# Reshaping a nanobody against a bacterial CoA-binding protein

The starting design is a 117-residue nanobody that sits against a mostly helical patch of a bacterial CoA-binding protein.

Target: MNPTEYGLIAVVGVSDNASKYGYKIFRDLLKAGYPVKGVNPKGGFVLGNRLYPSLDEIEKRPDLVITVIPPDATVAVIEQCNKLGIKTVWMQPGSESPAALKKAKLYGIKTVTACFMVQKGVW

Starting nanobody: QVQLQESGGGLVEAGGSLRLSCLGSGLTLSKYIIGWFRQAPGKEREFVASIDSKYDLTNYADSVKGRFTISRDNAKNTVYLQMSSLKPEDTAVYYCAGLPDKFEYVWGQGTQVTVSS

Co-folded model of the target and the binder:
């Protein structure tokens, strides 16, 4: 597949814990050649890549946000996406919430509640 | 008690214009994000436009960008959708909606817009 098809991807919820899906998704998007940035409020580094504390600190606006965070945190990410003009959000299983989906709809943000890695054949 | 009421729909020729109104009762529209949606026969309801007072932002679906303008009049507690350069593809029932409670939308009853070729 064409790894630039989705533009710049931001993964919200990247962890330095290799057993967590935030780490695995970030690792495997990098390995597949996707342009991807990782977001974690604590910052840090994973696999030699800087993690940004928030979406607005990424210099180039992401075209696609993937959330790998608890449902309670996803509402705030939707509000950040609206503020930044990000129009597509993929919520990994376990990251979706009814409140986030309803708010996204009113913002005109397209949402997908599925595993990006499986649906796009990365896994 | 909380209600949204659409008005201003009708039949219009392609290339024409209409202004839809969304009147709030029991809900101060300027405090919330208010959106317009539409549903054509046999299709799912789709986003058209929204106005968000928290960030002073408007959002538009790509299909209406440059043709439709959302605005509000706080004194009348009304949100408007000015539709211009109308196409037959814009034919739908148009709804306004708000999310005053994060768990439940408030929807209007809808107003029919029919664009003839």
């Amino acid at each position: 597949m064409n790894p630039t098809e989705y533009g710049l991807i931001a993964v919200v919820g990247v962890s330095d814990n290799a057993s967590k899906y935030g780490y695995k998704i970030f690792r495997d998007l990098l390995k597949a050649g996707y342009p991807v940035k990782g977001v974690n409020p604590k910052g840090g580094f994973v696999l030699g890549n800087r993690l940004y504390p928030s979406l607005d600190e990424i210099e180039k606006r992401p075209d696609l946000v993937i959330t790998v965070i608890p449902p309670d945190a996803t509402v705030a990410v939707i509000e950040q996406c609206n503020k930044l003009g990000i129009k597509t959000v993929w919520m990994q299983p376990g990251s979706e919430s009814p409140a986030a989906l309803k708010k996204a709809k009113l913002y005109g943000i397209k949402t997908v509640t599925a595993c990006f890695m499986v649906q796009k054949g990365v896994w | 008690q909380v209600q949204l009421q659409e008005s201003g729909g009708g039949l219009v020729e392609a290339g024409g214009s209409l202004r839809l109104s969304c009147l709030g009762s029991g809900l101060t529209l300027s405090k919330y994000i208010i959106g317009w949606f539409r549903q054509a026969p046999g299709k799912e309801r789709e986003f058209v436009a929204s106005i968000d007072s928290k960030y002073d932002l408007t959002n538009y679906a790509d299909s209406v960008k440059g043709r439709f303008t959302i605005s509000r009049d706080n004194a009348k507690n009304t949100v408007y959708l000015q539709m211009s350069s109308l196409k037959p593809e814009d034919t739908a029932v148009y709804y306004c909606a708000g999310l005053p409670d994060k768990f439940e939308y408030v929807w209007g009853q809808g107003t029919q817009v029919t664009v003839s070729s």

Every structure and binding effect described here comes from computation, with nothing measured. Numbering runs sequentially along each chain, without an antibody scheme.

The target's L106 is surrounded by the binder's I33 in CDR1, F37 in the framework, and L99 and Y105 in CDR3. Next door, target Y107 meets binder I33, F47 and N59. CDR2 reaches target N82, K83 and K87, while CDR3 lies along target K102, K103 and K105.

Each trial applies a set of swaps to the parent, the best design so far.

## Trial 1: Y55D, L99Y, K102N

The binder's L99 rests against target K102, K103 and L106. Its Y55 only grazes target K83, and its own K102 grazes target A99 and K102. Were the binder to take on these swaps, the predicted result would be a large loss of binding. No reliable pose emerges. Tyrosine may be too bulky for leucine's place, though the swaps cannot be separated.

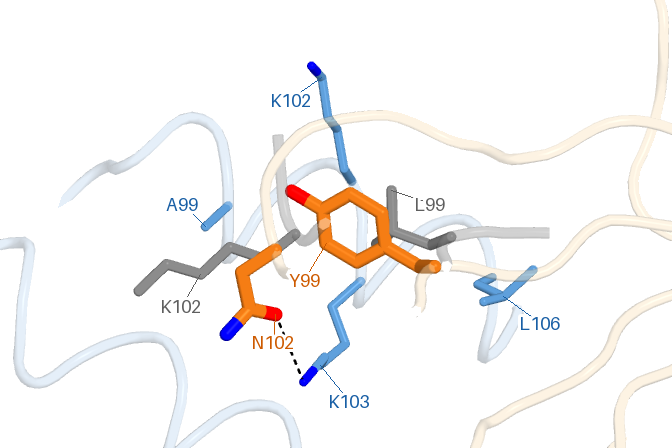
L99Y and K102N near target A99, K102, K103 and L106, with old side chains gray, new ones orange and target residues blue. Dashes in these pictures mark polar contacts in a single prediction; the text goes by what most predictions agree on, which may be fewer bonds.

## Trial 2: N59P, L99R, Y105V

Binder N59 hydrogen-bonds to target N82 and K87, while L99 and Y105 both contact target K102 and L106. With these swaps, predicted binding weakens sharply, and the placement becomes uncertain. Each is a plausible cause: proline lacks asparagine's hydrogen-bonding side chain, arginine brings positive charge toward lysines, and valine has little of tyrosine's reach.

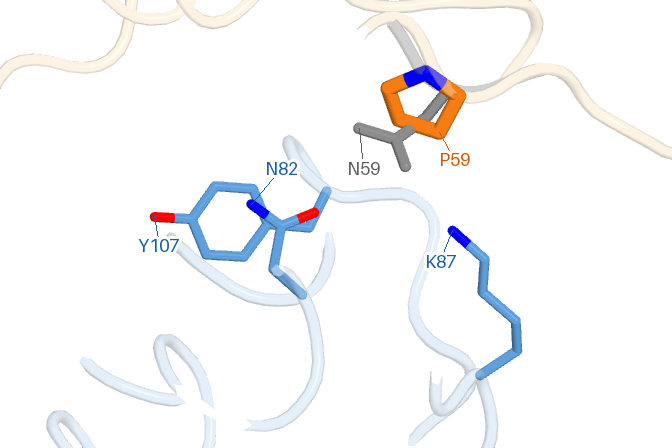
N59P, overlaid on the parent's pose, with target N82, K87 and Y107.

## Trial 3: K31T, I33V, E104R

Binder I33 leans on target L106 and Y107, K31 has no lasting contact, and E104 brushes target K102. What these swaps produce in the model is much weaker binding, without a dependable pose. Valine may cover less of the target, and turning glutamate into arginine could repel its lysines.

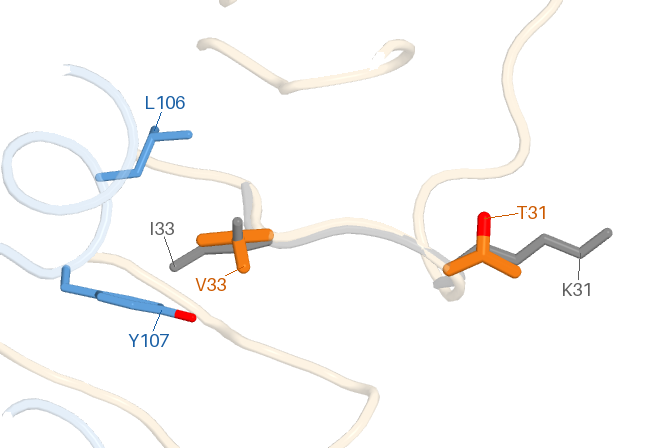
I33V and K31T, overlaid on the parent's pose, with target L106 and Y107.

## Trial 4: A97V, L99V, F103Y

All three sit in CDR3. A97 skims target L106, L99 lies against it, and the backbone of F103 hydrogen-bonds to target K102. Modeling suggests that the binder loses much of its affinity, and no clear arrangement is found. Valine is shorter than leucine and branches nearer the backbone, so it may fit position 99 poorly.

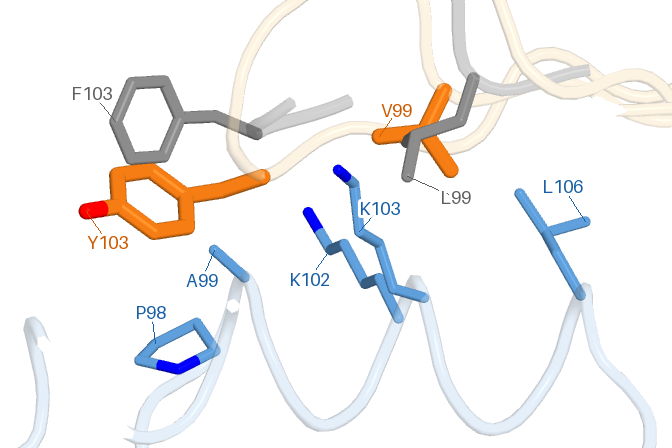
L99V and F103Y beside target P98, A99, K102, K103 and L106.

## Trial 5: Y55L, N59D, L99S

Binder Y55 sits at the fringe by target K83, N59 bonds to target N82 and K87, and L99 contacts target K102, K103 and L106. The computed call on this set is strongly unfavorable, with the pose unresolved. Serine gives up leucine's greasy surface, and aspartate cannot donate hydrogen bonds as asparagine's amide does. Either could matter.

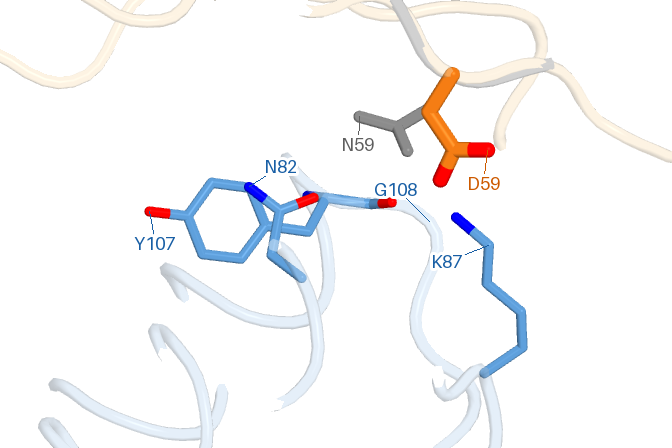
N59D, overlaid on the parent's pose, with target N82, K87, Y107 and G108.

## Trial 6: I33D, F103Y, Y105F

Binder I33 touches target L106 and Y107. The backbone of F103 bonds to target K102, while Y105 bonds to that lysine's backbone and rests on target K102, K105 and L106. Were the binder to adopt these swaps, the expected result would be improved binding. This becomes the parent.

D33 keeps both neighbors, adding a salt bridge to target K103 and a hydrogen bond to Y107. Y103 retains the backbone bond, and F105 keeps its packing while giving up the hydroxyl's bond. The new charge pair is an appealing explanation, though no swap is tested alone.

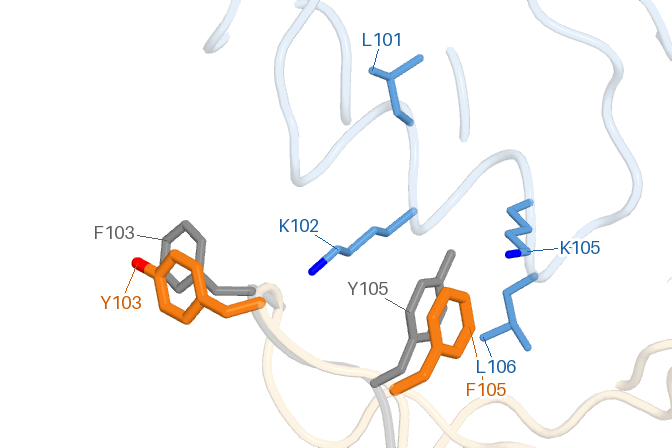
Y105F and F103Y beside target L101, K102, K105 and L106.

## Trial 7: D33S, A97I, L99M

Binder D33 pairs with target K103, A97 skims target L106, and L99 now leans on target K102. With these swaps, modeled binding weakens greatly and no convincing pose remains. Serine cannot form the salt bridge, and isoleucine may crowd a position that held only a methyl group.

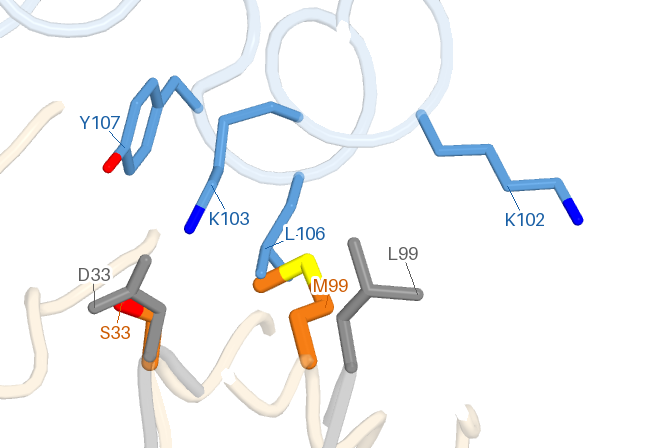
D33S and L99M, overlaid on the parent's pose, with target K102, K103, L106 and Y107.

## Trial 8: D33G, L57I, K102G

Binder D33 bonds to target K103 and Y107, L57 rests on target K83, and the binder's K102 meets target A99. What this trio produces is far weaker predicted binding, with no settled placement. Glycine at 33 removes the whole side chain that made those bonds, a likely cost.

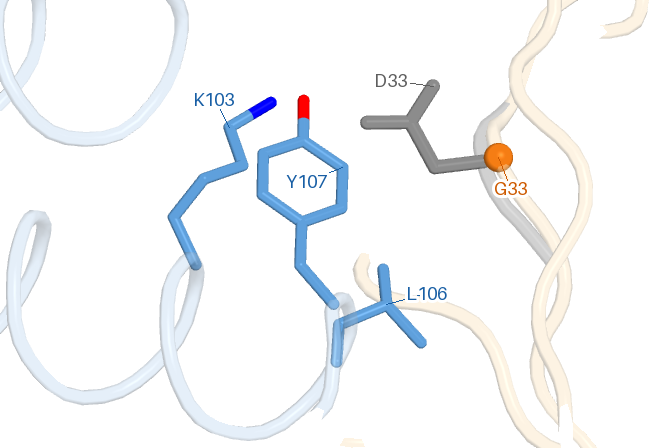
D33G, overlaid on the parent's pose, with target K103, L106 and Y107.

## Trial 9: D52T, L57I

In CDR2, D52 now only brushes target N82 and Y107, and L57 rests on target K83. Modeling suggests that the binder gains affinity, and both swaps carry forward.

T52 settles against target Y107 and I57 keeps the K83 contact, although binder D33 loses its packing on L106 and Y55 its packing on K83. Threonine's methyl group may suit the aromatic ring better than an underused charge does. L57I also appeared in trial 8, so it is evidently acceptable in the right company.

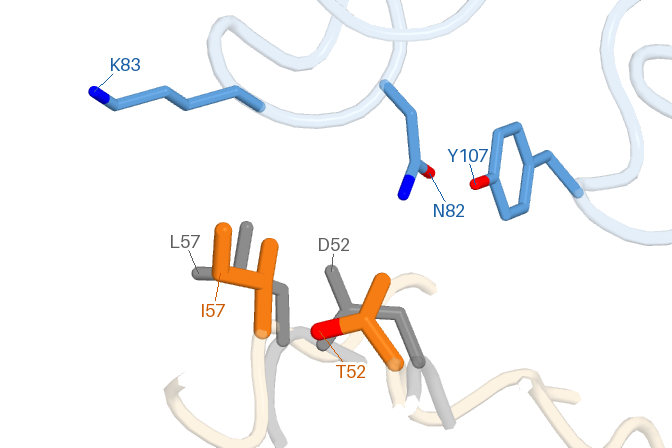
L57I and D52T beside target N82, K83 and Y107.

## Trial 10: T52F, K102P

Binder T52 lies against target Y107, and the binder's K102 grazes target A99 and K102. The pair is evaluated for binding, and the predicted call is strongly unfavorable.

F52 still meets Y107, and P102 stays at the margin. Binder D33, L99 and Y103 gain packing on target L106, K103 and P98 respectively, but framework D62 loses a salt bridge to target K87. The larger ring or stiffer loop may shift the binder at that bridge's expense.

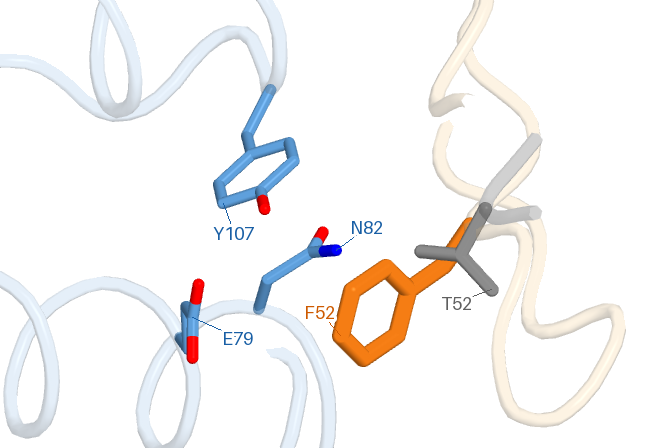
T52F beside target E79, N82 and Y107.

## Trial 11: G35L, I57V, F105A

Binder G35 lies just at the edge of target L106, I57 contacts target K83, and F105 covers target K102, K105 and L106. Were the binder to take these swaps, the model would expect a steep loss of binding. It finds no trustworthy pose. Alanine removes the covering ring, while leucine may not fit in glycine's space.

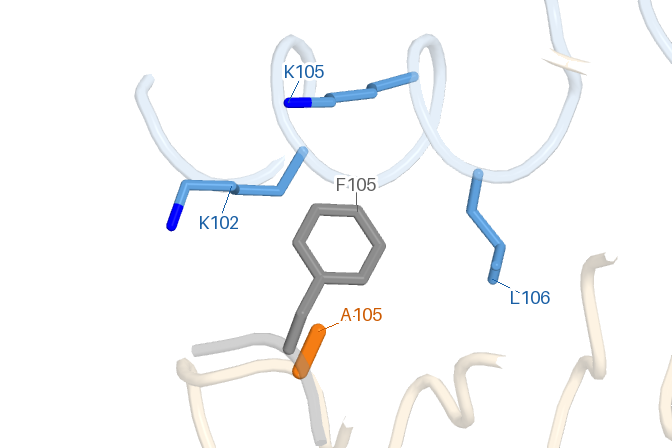
F105A, overlaid on the parent's pose, with target K102, K105 and L106.

## Trial 12: A97S, F105R

Binder A97 skims target L106, and F105 lies across that leucine and target K102 and K105. With this pair, computed binding falls a long way and the pose is unclear. Arginine between two lysines probably brings repulsion where the ring could rest on their hydrocarbon stems.

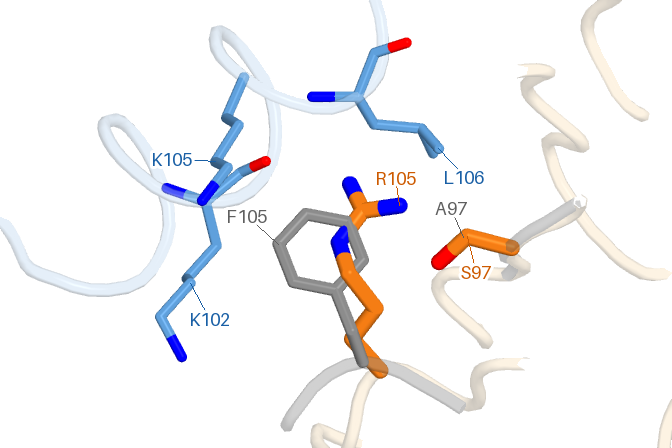
F105R and A97S, overlaid on the parent's pose, with target K102, K105 and L106.

## Trial 13: I34V, F105D

Binder I34 has only a glancing contact with target L106, while F105 spans target K102, K105 and L106. What these swaps produce is much weaker modeled binding.

V34 remains marginal and D105 makes no lasting contact, although binder D33 and L99 gain packing on target L106 and K103. Nearby lysines do not guarantee an aspartate a partner, and this position appears to need a broad nonpolar face.

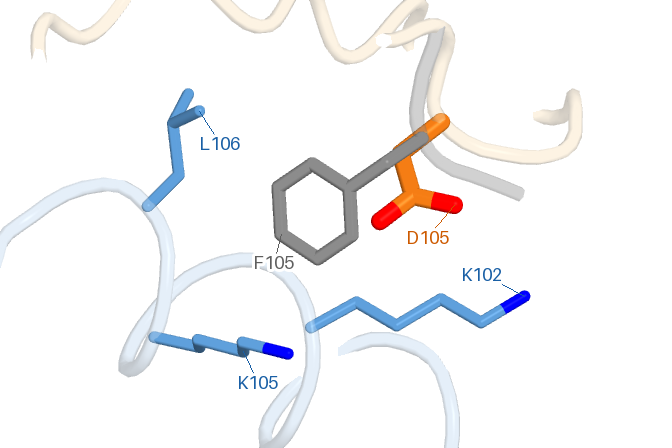
F105D beside target K102, K105 and L106.

## Trial 14: D33I, T52D

These swaps restore two starting residues. Binder D33 currently bonds to target K103 and Y107, and T52 leans on Y107. Modeling suggests a major loss of affinity, with no firm pose. Losing those contacts is the likely reason, though it does not explain why the starting design holds a pose with the same two residues.

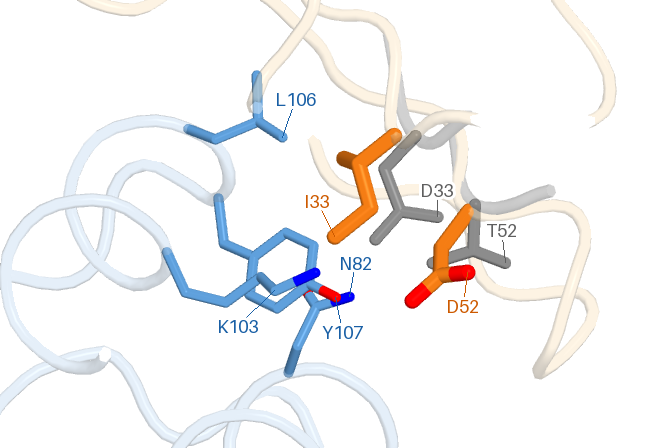
D33I and T52D, overlaid on the parent's pose, with target N82, K103, L106 and Y107.

## Trial 15: I34M, P100D, K102G

Binder I34 grazes target L106, P100 has no regular contact, and the binder's K102 brushes target A99 and K102. The computed call is favorable, making this the new parent.

M34 stays marginal, and neither D100 nor G102 holds a contact. The gains come elsewhere: binder D33 packs against target L106, L99 against K103, and Y103 against A99. A more flexible, more negative CDR3 may settle better on this lysine-rich helix. Similar gains accompanied the loss in trial 10, however, so contacts alone do not explain the result.

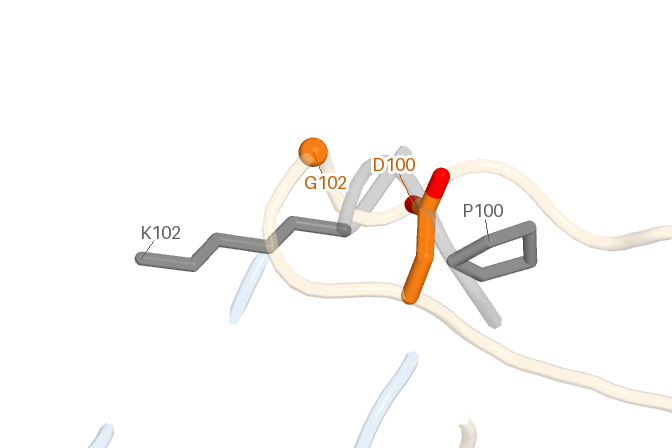
K102G and P100D, with no target residue close enough to draw.

## Trial 16: D33E, D101P, F105Y

Binder D33 bonds to target K103 and Y107, D101 has no stable contact, and F105 covers target K102, K105 and L106. Were the binder to accept these swaps, predicted binding would drop heavily. No credible pose is found. Glutamate keeps the charge but may overreach, and proline may distort CDR3. Tyrosine at 105 is a less obvious suspect, since the starting design accommodates it.

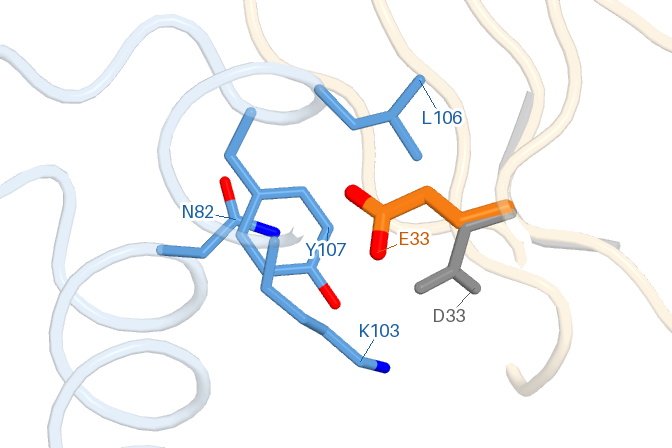
D33E, overlaid on the parent's pose, with target N82, K103, L106 and Y107.

## Trial 17: D33Y, G35F, F105M

All three binder positions border target L106: D33 and F105 press against it, and G35 just reaches it. With these swaps, expected binding weakens severely and the placement is doubtful. Two new rings may overfill the space around that leucine, and tyrosine cannot replace D33's salt bridge to target K103.

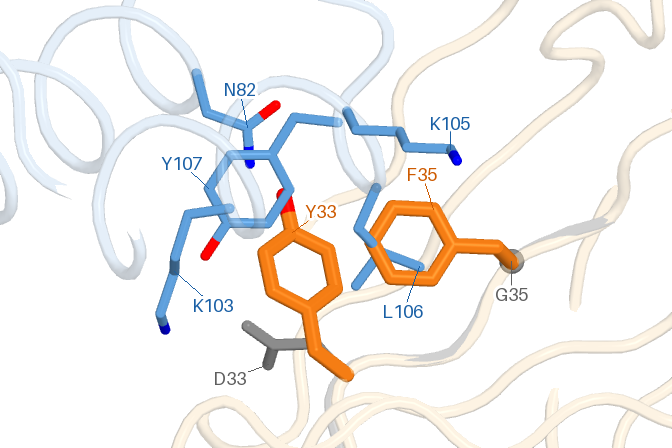
D33Y and G35F, overlaid on the parent's pose, with target N82, K103, K105, L106 and Y107.

## Trial 18: D33S, A97L, F105H

Binder D33 pairs with target K103, A97 skims target L106, and F105 covers target K102, K105 and L106. What this set produces is far weaker predicted binding, without a secure pose. Serine drops the charge, leucine adds bulk and histidine makes the ring more polar, and any of them could contribute.

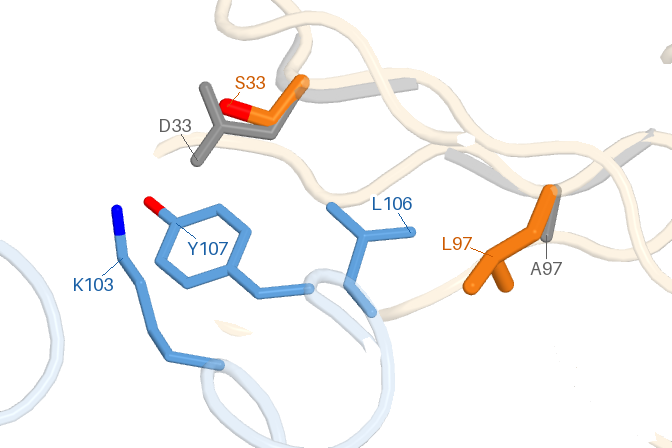
D33S and A97L, overlaid on the parent's pose, with target K103, L106 and Y107.

## The final design

The best design comes from trial 15. It carries I33D, I34M, D52T, L57I, P100D, K102G, F103Y and Y105F, and is predicted to bind far better than the start, with a confidently modeled interface.

Final nanobody: QVQLQESGGGLVEAGGSLRLSCLGSGLTLSKYDMGWFRQAPGKEREFVASITSKYDITNYADSVKGRFTISRDNAKNTVYLQMSSLKPEDTAVYYCAGLDDGYEFVWGQGTQVTVSS

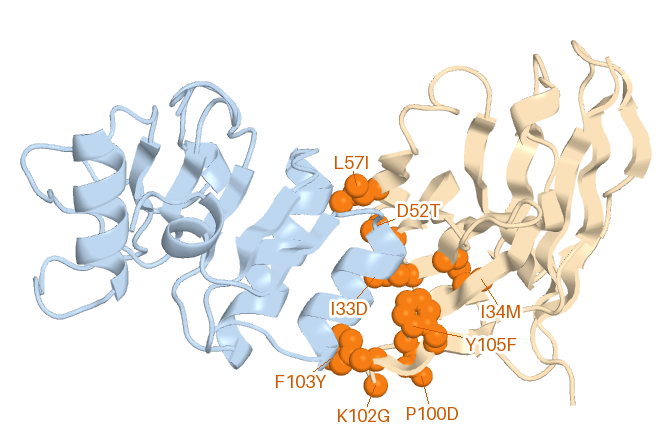
The final complex, with the target pale blue, the binder pale orange and side chains that differ from the start as orange spheres.

## What this target wants

The predictions favor a nonpolar cradle for target L106, built from binder F37, F47, L99 and F105. Leucine at 99 and an aromatic ring at 105 look especially worth keeping.

Around that core, they favor acids placed to meet lysines: binder D33 with target K103, D62 with K87, and E104 with K102. Aspartate at 33 also hydrogen-bonds to target Y107, and every set that replaces it fares much worse. In CDR2, the preferred arrangement has compact T52 against target Y107, I57 against K83, and N59 hydrogen-bonding to N82.

The predictions argue against extra bulk at binder positions 35, 52 and 97, new positive charge in CDR3, and small or charged side chains at 99 and 105. Because the swaps always come in groups, these preferences are inferences from combinations.